Nanobody substitutions against a putative pterin-4-alpha-carbinolamine dehydratase

The target was the putative pterin-4-alpha-carbinolamine dehydratase from Colwellia psychrerythraea.

Target sequence: MTVQSNNKLASQVCEACHVDAPKVSDEELKELIGLIPDWVPQVRDNVMMLEREYKFKNYKLAWAFANKVSELAESEFHHPSILLEWGKVTVTWWTHSIGGLHKNDFICAAKTDQLGD

Starting nanobody, numbered sequentially along the chain: QVQLQESGGGLVQAGGSLKLSCTASGLTFKYKGMGWFRQIARKKREFVASILLLGVYINYLDSVKGRFIISRDDAKNTLYLQMNSLKPEDTAVYYCAAGRNGPRLTKPEDYDYWGQGTQVTVSS

Predicted starting complex, target first:
Amino acid sequence: MTVQSNNKLASQVCEACHVDAPKVSDEELKELIGLIPDWVPQVRDNVMMLEREYKFKNYKLAWAFANKVSELAESEFHHPSILLEWGKVTVTWWTHSIGGLHKNDFICAAKTDQLGD
Amino acid sequence: QVQLQESGGGLVQAGGSLKLSCTASGLTFKYKGMGWFRQIARKKREFVASILLLGVYINYLDSVKGRFIISRDDAKNTLYLQMNSLKPEDTAVYYCAAGRNGPRLTKPEDYDYWGQGTQVTVSS
């Protein structure tokens, strides 16, 4: 089994994102999403987002995972939405200041994957 | 008002090919997950293929993998299913469906809108 999941993205550091930064293009999205294949691109209110559901045996384990994601968000100064339910956490990354996807969202998604191991 | 209209069905000999089309209106096609299902009389609708927005995450029913190719043309709001090496057991009504994006989109419950279906008949 090859466990070379998203190391290239997860090792990168999020950069400051100005309100004027361009969103990732469709072509960039296709390339980057291949590095985080468990994440699904979604569009809500015309905003492109990256979303993944993580499942757990109970609420306590899900809660612990949600806390790890919150800690990651604070360390990266980049924040997702986190929906905590019994046995499930849904993590959604996008860049609020540009209303869409920036490379930071893919970096944070890859780092989130490492928390779910 | 969302409308999905299938076309391209018909009668074909075993081993032959058909290309199905599904034209969509009343939705933002580019952002929808799309799929094909088929139904033989007295059976449940069977998943055939799905494709997410921008052509990512394509899935196939195992028995059609390598023979069928799903694709989408977002500029024309059209979903396609190229069916090659057709077998009599591929005989069914084929349905186009549109829904939310998800990692698999293999269940009818994943889809919000459905076409009326087009008959594909494969003779021996």

All structures and binding effects described here came from computation, and none was measured.

The first candidate, K30R/L53F/N101L/G102R, was predicted to diminish binding relative to its parent, the starting nanobody. In the parent, binder Lys30 formed a salt bridge with target Asp26, binder Leu53 rested against target Pro41 and Met48, and the backbone of binder Asn101 hydrogen-bonded to target Gln42. The candidate could not be placed reliably on the target, so there was no telling which contact had suffered. The parent was kept.

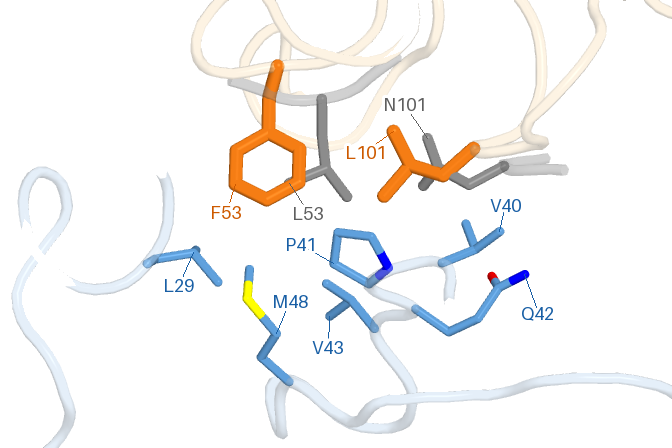
L53F and N101L near target Pro41, Gln42 and Met48, with old side chains in gray, new ones in orange and target residues in blue. These views use one predicted model apiece and draw its polar contacts as dashes; the text counts only contacts that most of the models share.

L53T/L54N/Y57I/G102T gave a large predicted loss and was dropped. Binder Leu54 had leaned on Asp26 and Leu29 in a target helix, while binder Tyr57 had hydrogen-bonded to the backbone of the target loop at Pro37 and Trp39. No dependable complex emerged. Plausibly, the polar replacements for the leucines removed useful hydrophobic surface from CDR2, and isoleucine could not supply the tyrosine's hydrogen bonding.

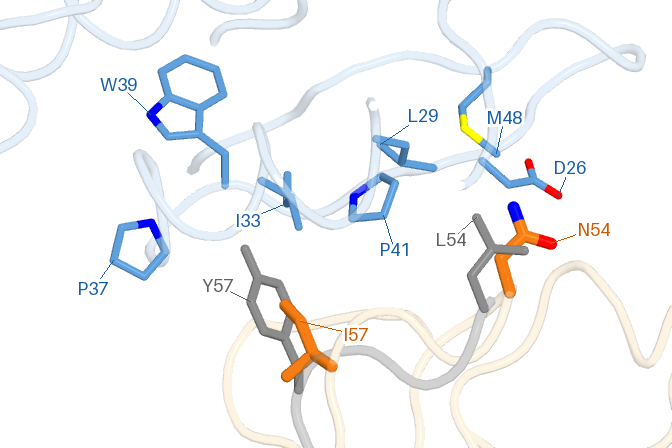
Y57I and L54N with target Asp26, Leu29, Pro37 and Trp39.

Y31F/L52V/L53F/Y57A was expected to be a much weaker binder, and the parent stayed. Binder Tyr31 had lain against target Val43, and binder Leu52 had only grazed target Val40. The new binding mode was uncertain. Y57A was a natural suspect, since a methyl group can neither cover the target loop nor hydrogen-bond to it, but the other substitutions could have contributed.

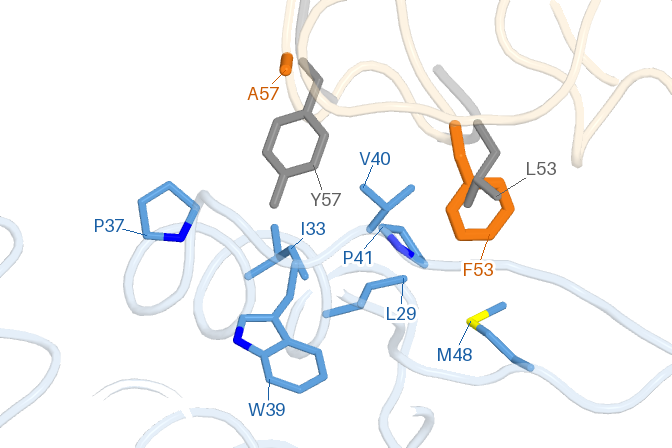
Y57A and L53F beside target Pro37, Trp39, Pro41 and Met48.

L53M/Y57H was predicted to boost binding and became the parent. Binder Met53 kept the contacts with target Pro41 and Met48 and also reached Val43, perhaps because its flexible, unbranched chain could follow that hydrophobic surface. Binder His57 no longer packed against target Trp39, but preserved the hydrogen bonds to the backbone of Pro37 and Trp39. Nearby, binder Leu52 settled against target Val40, and binder Val56 against target Ile33. Neither substitution could be credited alone.

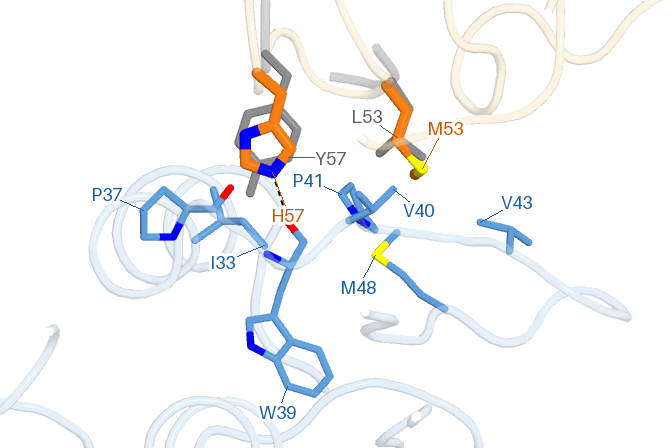
Y57H and L53M with target Pro37, Trp39, Pro41, Val43 and Met48.

K30Q/Y31H/L52F/N101D brought a large predicted loss against this new parent and was discarded. Binder His31 gained a hydrogen bond to target Asp26 and contact with Met48, and binder Phe52 still met target Val40. However, neutral Gln30 on the binder lost the salt bridge to Asp26, and binder Asp101 touched target Gln42 without the earlier backbone hydrogen bond. The added contacts apparently did not make up for the polar pairings given away.

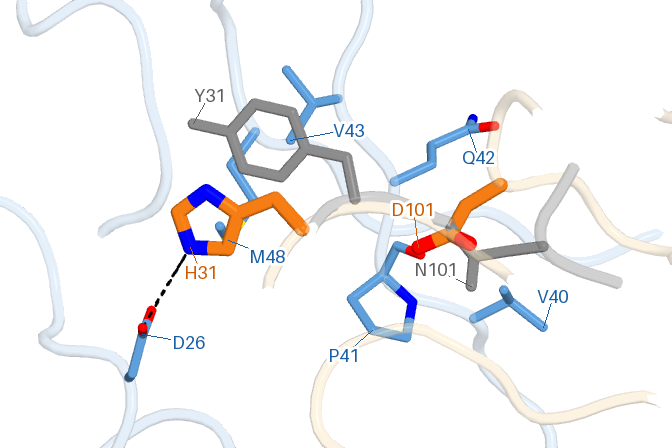
N101D and Y31H near target Asp26, Gln42, Val43 and Met48.

L54K/R100L was predicted to diminish binding sharply and was not kept. Binder Arg100 had sat close to target Arg44, so removing its charge might have seemed helpful. At the same time, L54K put a positive charge where leucine had fitted against target Asp26 and Leu29. Losing that hydrophobic fit was one possible cause, though the candidate had no trustworthy placement to confirm it.

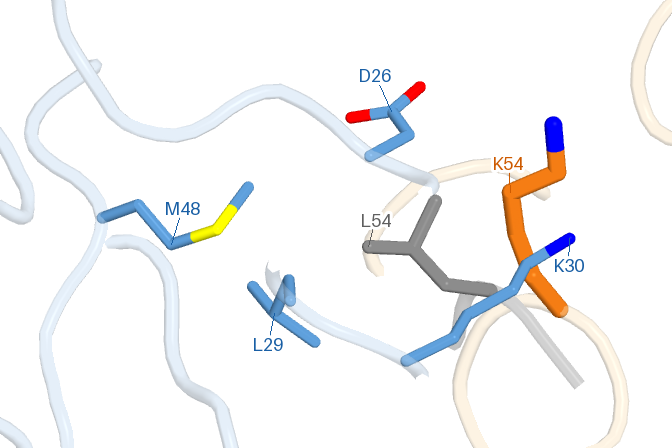
L54K, overlaid on the parent's pose, with target Asp26, Leu29 and Lys30.

With V56S/N101P, the nanobody was expected to be a far weaker binder, so the parent stood. Binder Val56 had nestled among target Lys30, Ile33 and Pro41, and binder Asn101 had bonded through its backbone to target Gln42. The new contacts could not be established. Serine offers less hydrophobic surface, while proline restricts the backbone and lacks an amide hydrogen, so either could have hurt.

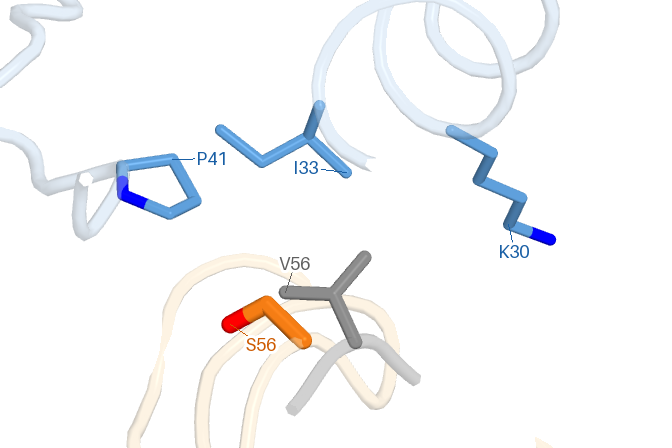
V56S among target Lys30, Ile33 and Pro41.

V56Y/R100W produced a large predicted loss and was set aside. It introduced bulky rings in place of binder Val56, beside the target helix, and binder Arg100, near target Arg44. Crowding was a reasonable guess, but no reliable complex was available to check it.

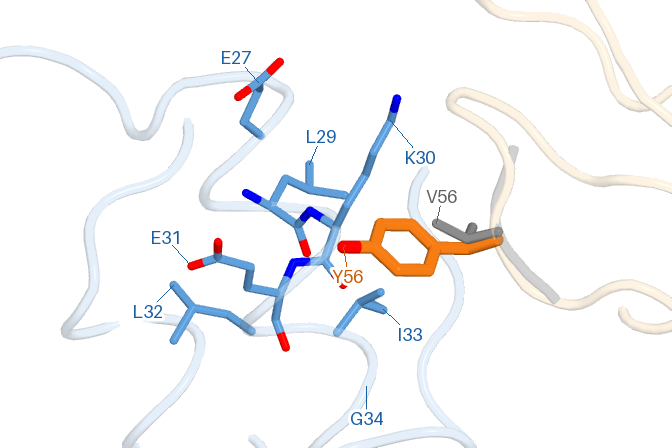
V56Y, overlaid on the parent's pose, beside target Leu29, Lys30 and Ile33.

Y31F/L52V/M53S/R100Y was predicted to diminish binding greatly, leaving the parent in place. Binder Met53 had spanned target Pro41, Val43 and Met48, with binder Tyr31 and Leu52 covering target Val43 and Val40, respectively. Serine was probably too short and polar for that patch, although the candidate's orientation was unresolved and the loss could not be assigned to one substitution.

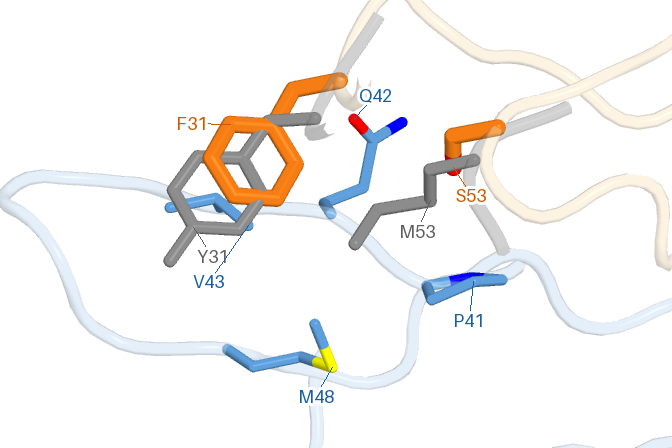
M53S and Y31F with target Pro41, Val43 and Met48.

K30R/Y31D/L52G/G55D gave a predicted gain, and all four substitutions were carried forward. Binder Asp31 kept the contact with target Val43, but binder Arg30, Gly52 and Asp55 made no persistent contact with the target. The salt bridge to target Asp26 disappeared, as did the packing of binder residues 52 and 56 against target Val40 and Pro41. In return, the backbone of binder Leu54 gained a hydrogen bond to target Lys30. These contacts did not readily explain the gain, which may have involved a shift in the shape of CDR2.

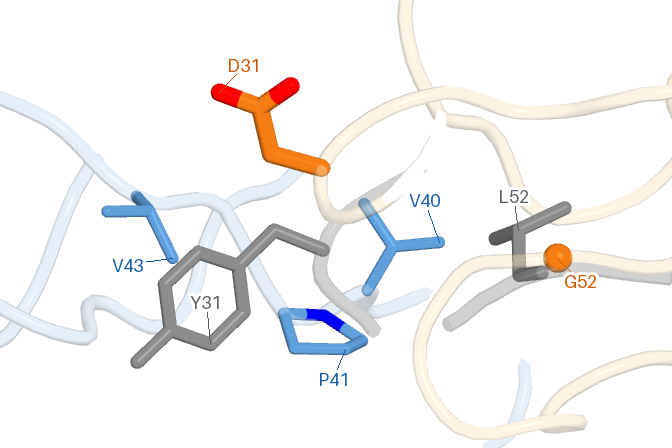
Y31D and L52G near target Val40, Pro41 and Val43.

V56S/G102R was expected to be a weaker binder than the updated parent and was dropped. Binder Ser56 lost valine's contact with target Ile33 and merely brushed Pro41, while binder Arg102 hardly engaged target Val40, much like the glycine before it. Binder Arg30 gained a salt bridge to target Asp26, but binder Leu54 lost its contact with that residue and traded its hydrogen bond to target Lys30 for packing. The result was consistent with a need for hydrophobic bulk at position 56.

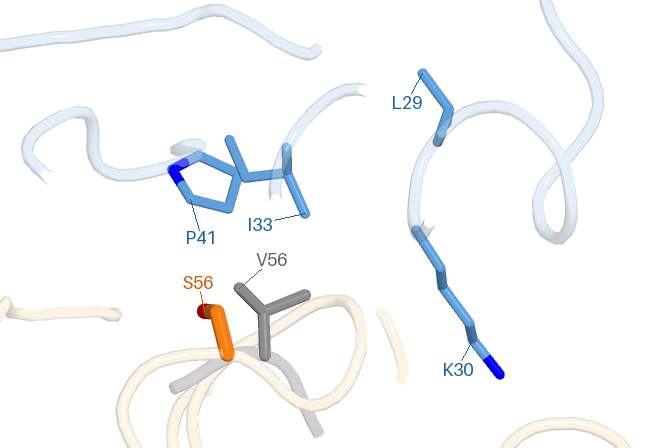
V56S beside target Leu29, Lys30, Ile33 and Pro41.

K32Y/V56I was predicted to boost binding and took over as the parent. Binder Ile56, one carbon larger than valine, reached target Pro41 as well as Ile33. Binder Arg30 formed the salt bridge with target Asp26, binder Arg100 came against target Gln42, and binder Leu54 packed against target Lys30 instead of hydrogen-bonding to it. A snugger fit at position 56 was the simplest reading, although binder Tyr32, which had no lasting target contact, could have helped indirectly.

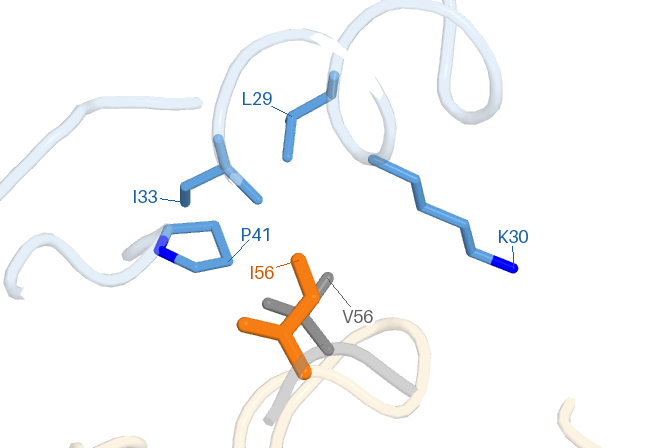
V56I with target Leu29, Lys30, Ile33 and Pro41.

M53Y/R100S led to a large predicted loss and was rejected. In the parent, binder Met53 lay on target Pro41 and Met48, and binder Arg100 by now had a salt bridge to target Glu51 alongside its contact with Gln42. The candidate found no convincing placement. Serine could not have kept that charge pairing, and a rigid tyrosine may have fitted poorly in methionine's place.

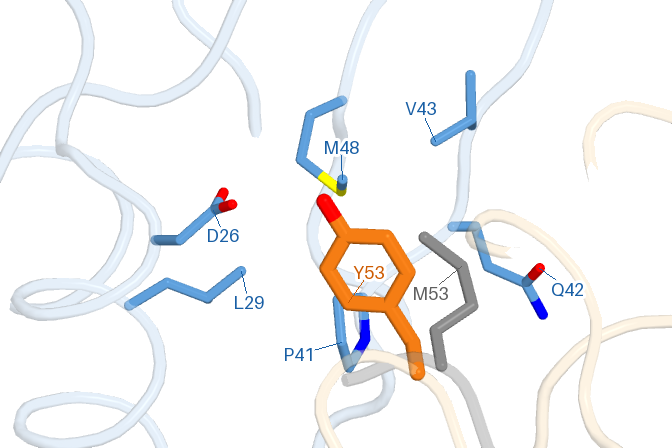
M53Y near target Pro41, Val43 and Met48.

D31G/L54F/R100L/G102L was expected to be a much weaker binder and went no further. It removed the binder side chains that had met target Val43 and Glu51, and put a ring where binder Leu54 had fitted against target Asp26, Leu29 and Lys30. With the resulting complex uncertain, any of these changes, or the added bulk at binder position 102, could have been responsible.

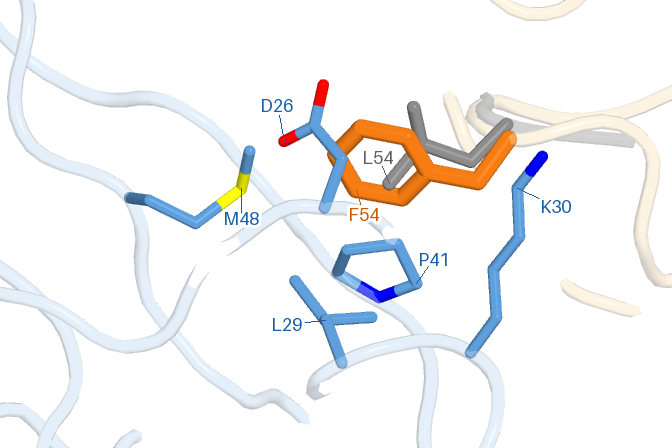
L54F, overlaid on the parent's pose, near target Asp26, Leu29 and Lys30.

I56V/G102N was predicted to diminish binding, so the parent was retained. Returning binder position 56 to valine kept the contact with target Ile33 but gave up Pro41, and binder Asn102 only skimmed target Val40. This supported the value of isoleucine's extra reach, although replacing a flexible glycine might have carried its own cost.

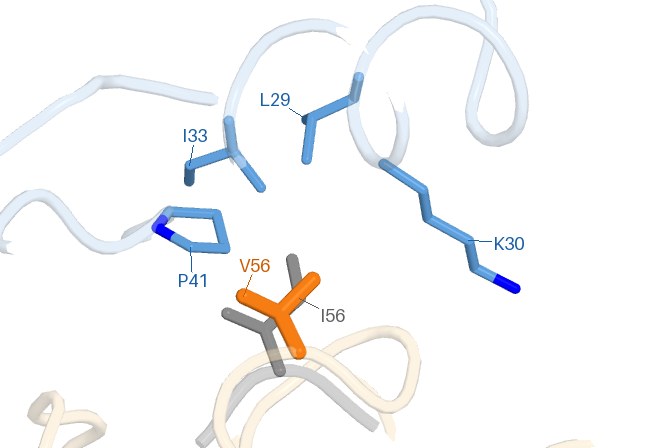
I56V beside target Ile33 and Pro41.

M53I/I56V/G102R/D110L came out as a predicted loss and was not adopted. Binder Arg102 gained a salt bridge to target Glu53, binder Val56 this time held both target Ile33 and Pro41, and binder Leu110 made no stable target contact. However, binder Ile53 lost target Met48, the salt bridge from binder Arg30 to target Asp26 broke, and binder Leu54 and Arg100 stopped packing against target Lys30 and Gln42. The new charge pair seemed insufficient to offset these scattered losses.

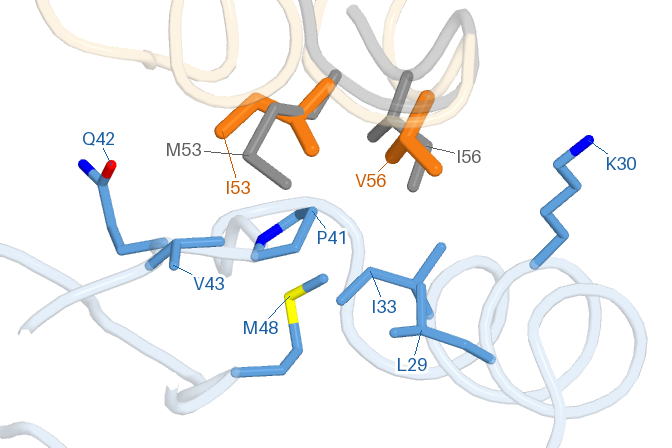
I56V and M53I with target Ile33, Pro41 and Met48.

H57Y/N101P was predicted to diminish binding substantially, and the parent remained. Binder Tyr57 kept the hydrogen bonds to the target loop and added packing against Pro37 and Trp39. Binder Pro101, in contrast, made only glancing contact where asparagine had hydrogen-bonded to the backbone of target Pro41 and, through its own backbone, to target Gln42. Binder Leu54, Ile56 and Arg100 also lost some packing. Proline was the likelier cause, though it was not tested alone.

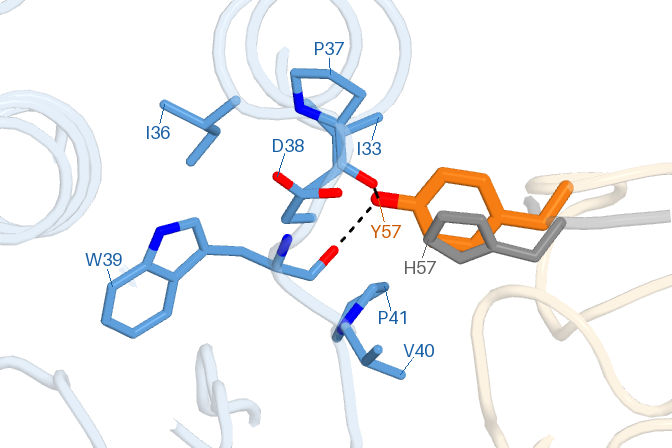
H57Y near target Pro37, Trp39 and Val40.

The best design overall was therefore the parent established by K32Y/V56I, carrying K30R/Y31D/K32Y/L52G/L53M/G55D/V56I/Y57H relative to the start. It was expected to be a far stronger binder than the starting nanobody, and its interface was modelled with confidence.

Final sequence: QVQLQESGGGLVQAGGSLKLSCTASGLTFRDYGMGWFRQIARKKREFVASIGMLDIHINYLDSVKGRFIISRDDAKNTLYLQMNSLKPEDTAVYYCAAGRNGPRLTKPEDYDYWGQGTQVTVSS

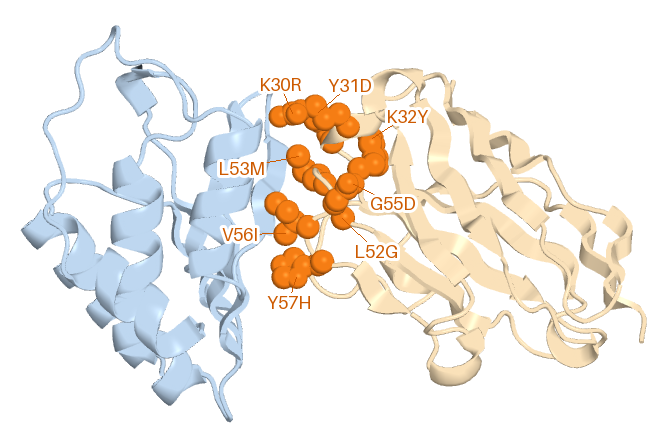
The whole final complex, with the target in pale blue, the binder in pale orange and side chains that differ from the start as orange spheres.

Because every candidate combined substitutions, the preferences at individual positions remained inferences. The predictions favored a CDR2 with medium-sized hydrophobic side chains: Met53 on target Pro41 and Met48, Leu54 along target Asp26, Leu29 and Lys30, and Ile56 between target Ile33 and Pro41. At binder position 57, they favored a side chain able to hydrogen-bond to the target backbone at Pro37 and Trp39, which both histidine and tyrosine did, with histidine in the best design.

Around that core, the favored arrangement had binder Asn101 hydrogen-bonded to the target strand at Pro41 and Gln42, binder Pro103 against target Val40, and binder Arg30 and Arg100 paired with target Asp26 and Glu51. The Asp26 bridge appeared negotiable, since one predicted gain came without it, and either tyrosine or aspartate at binder position 31 could contact target Val43. Binder Arg104 remained near target Lys55, a possible repulsion that no candidate tested.

The predictions argued against polar or aromatic replacements at binder positions 53, 54 and 56, and against replacing binder Arg100, Asn101 or Gly102. Every candidate that altered this stretch of CDR3 gave a predicted loss, even when it picked up a new contact.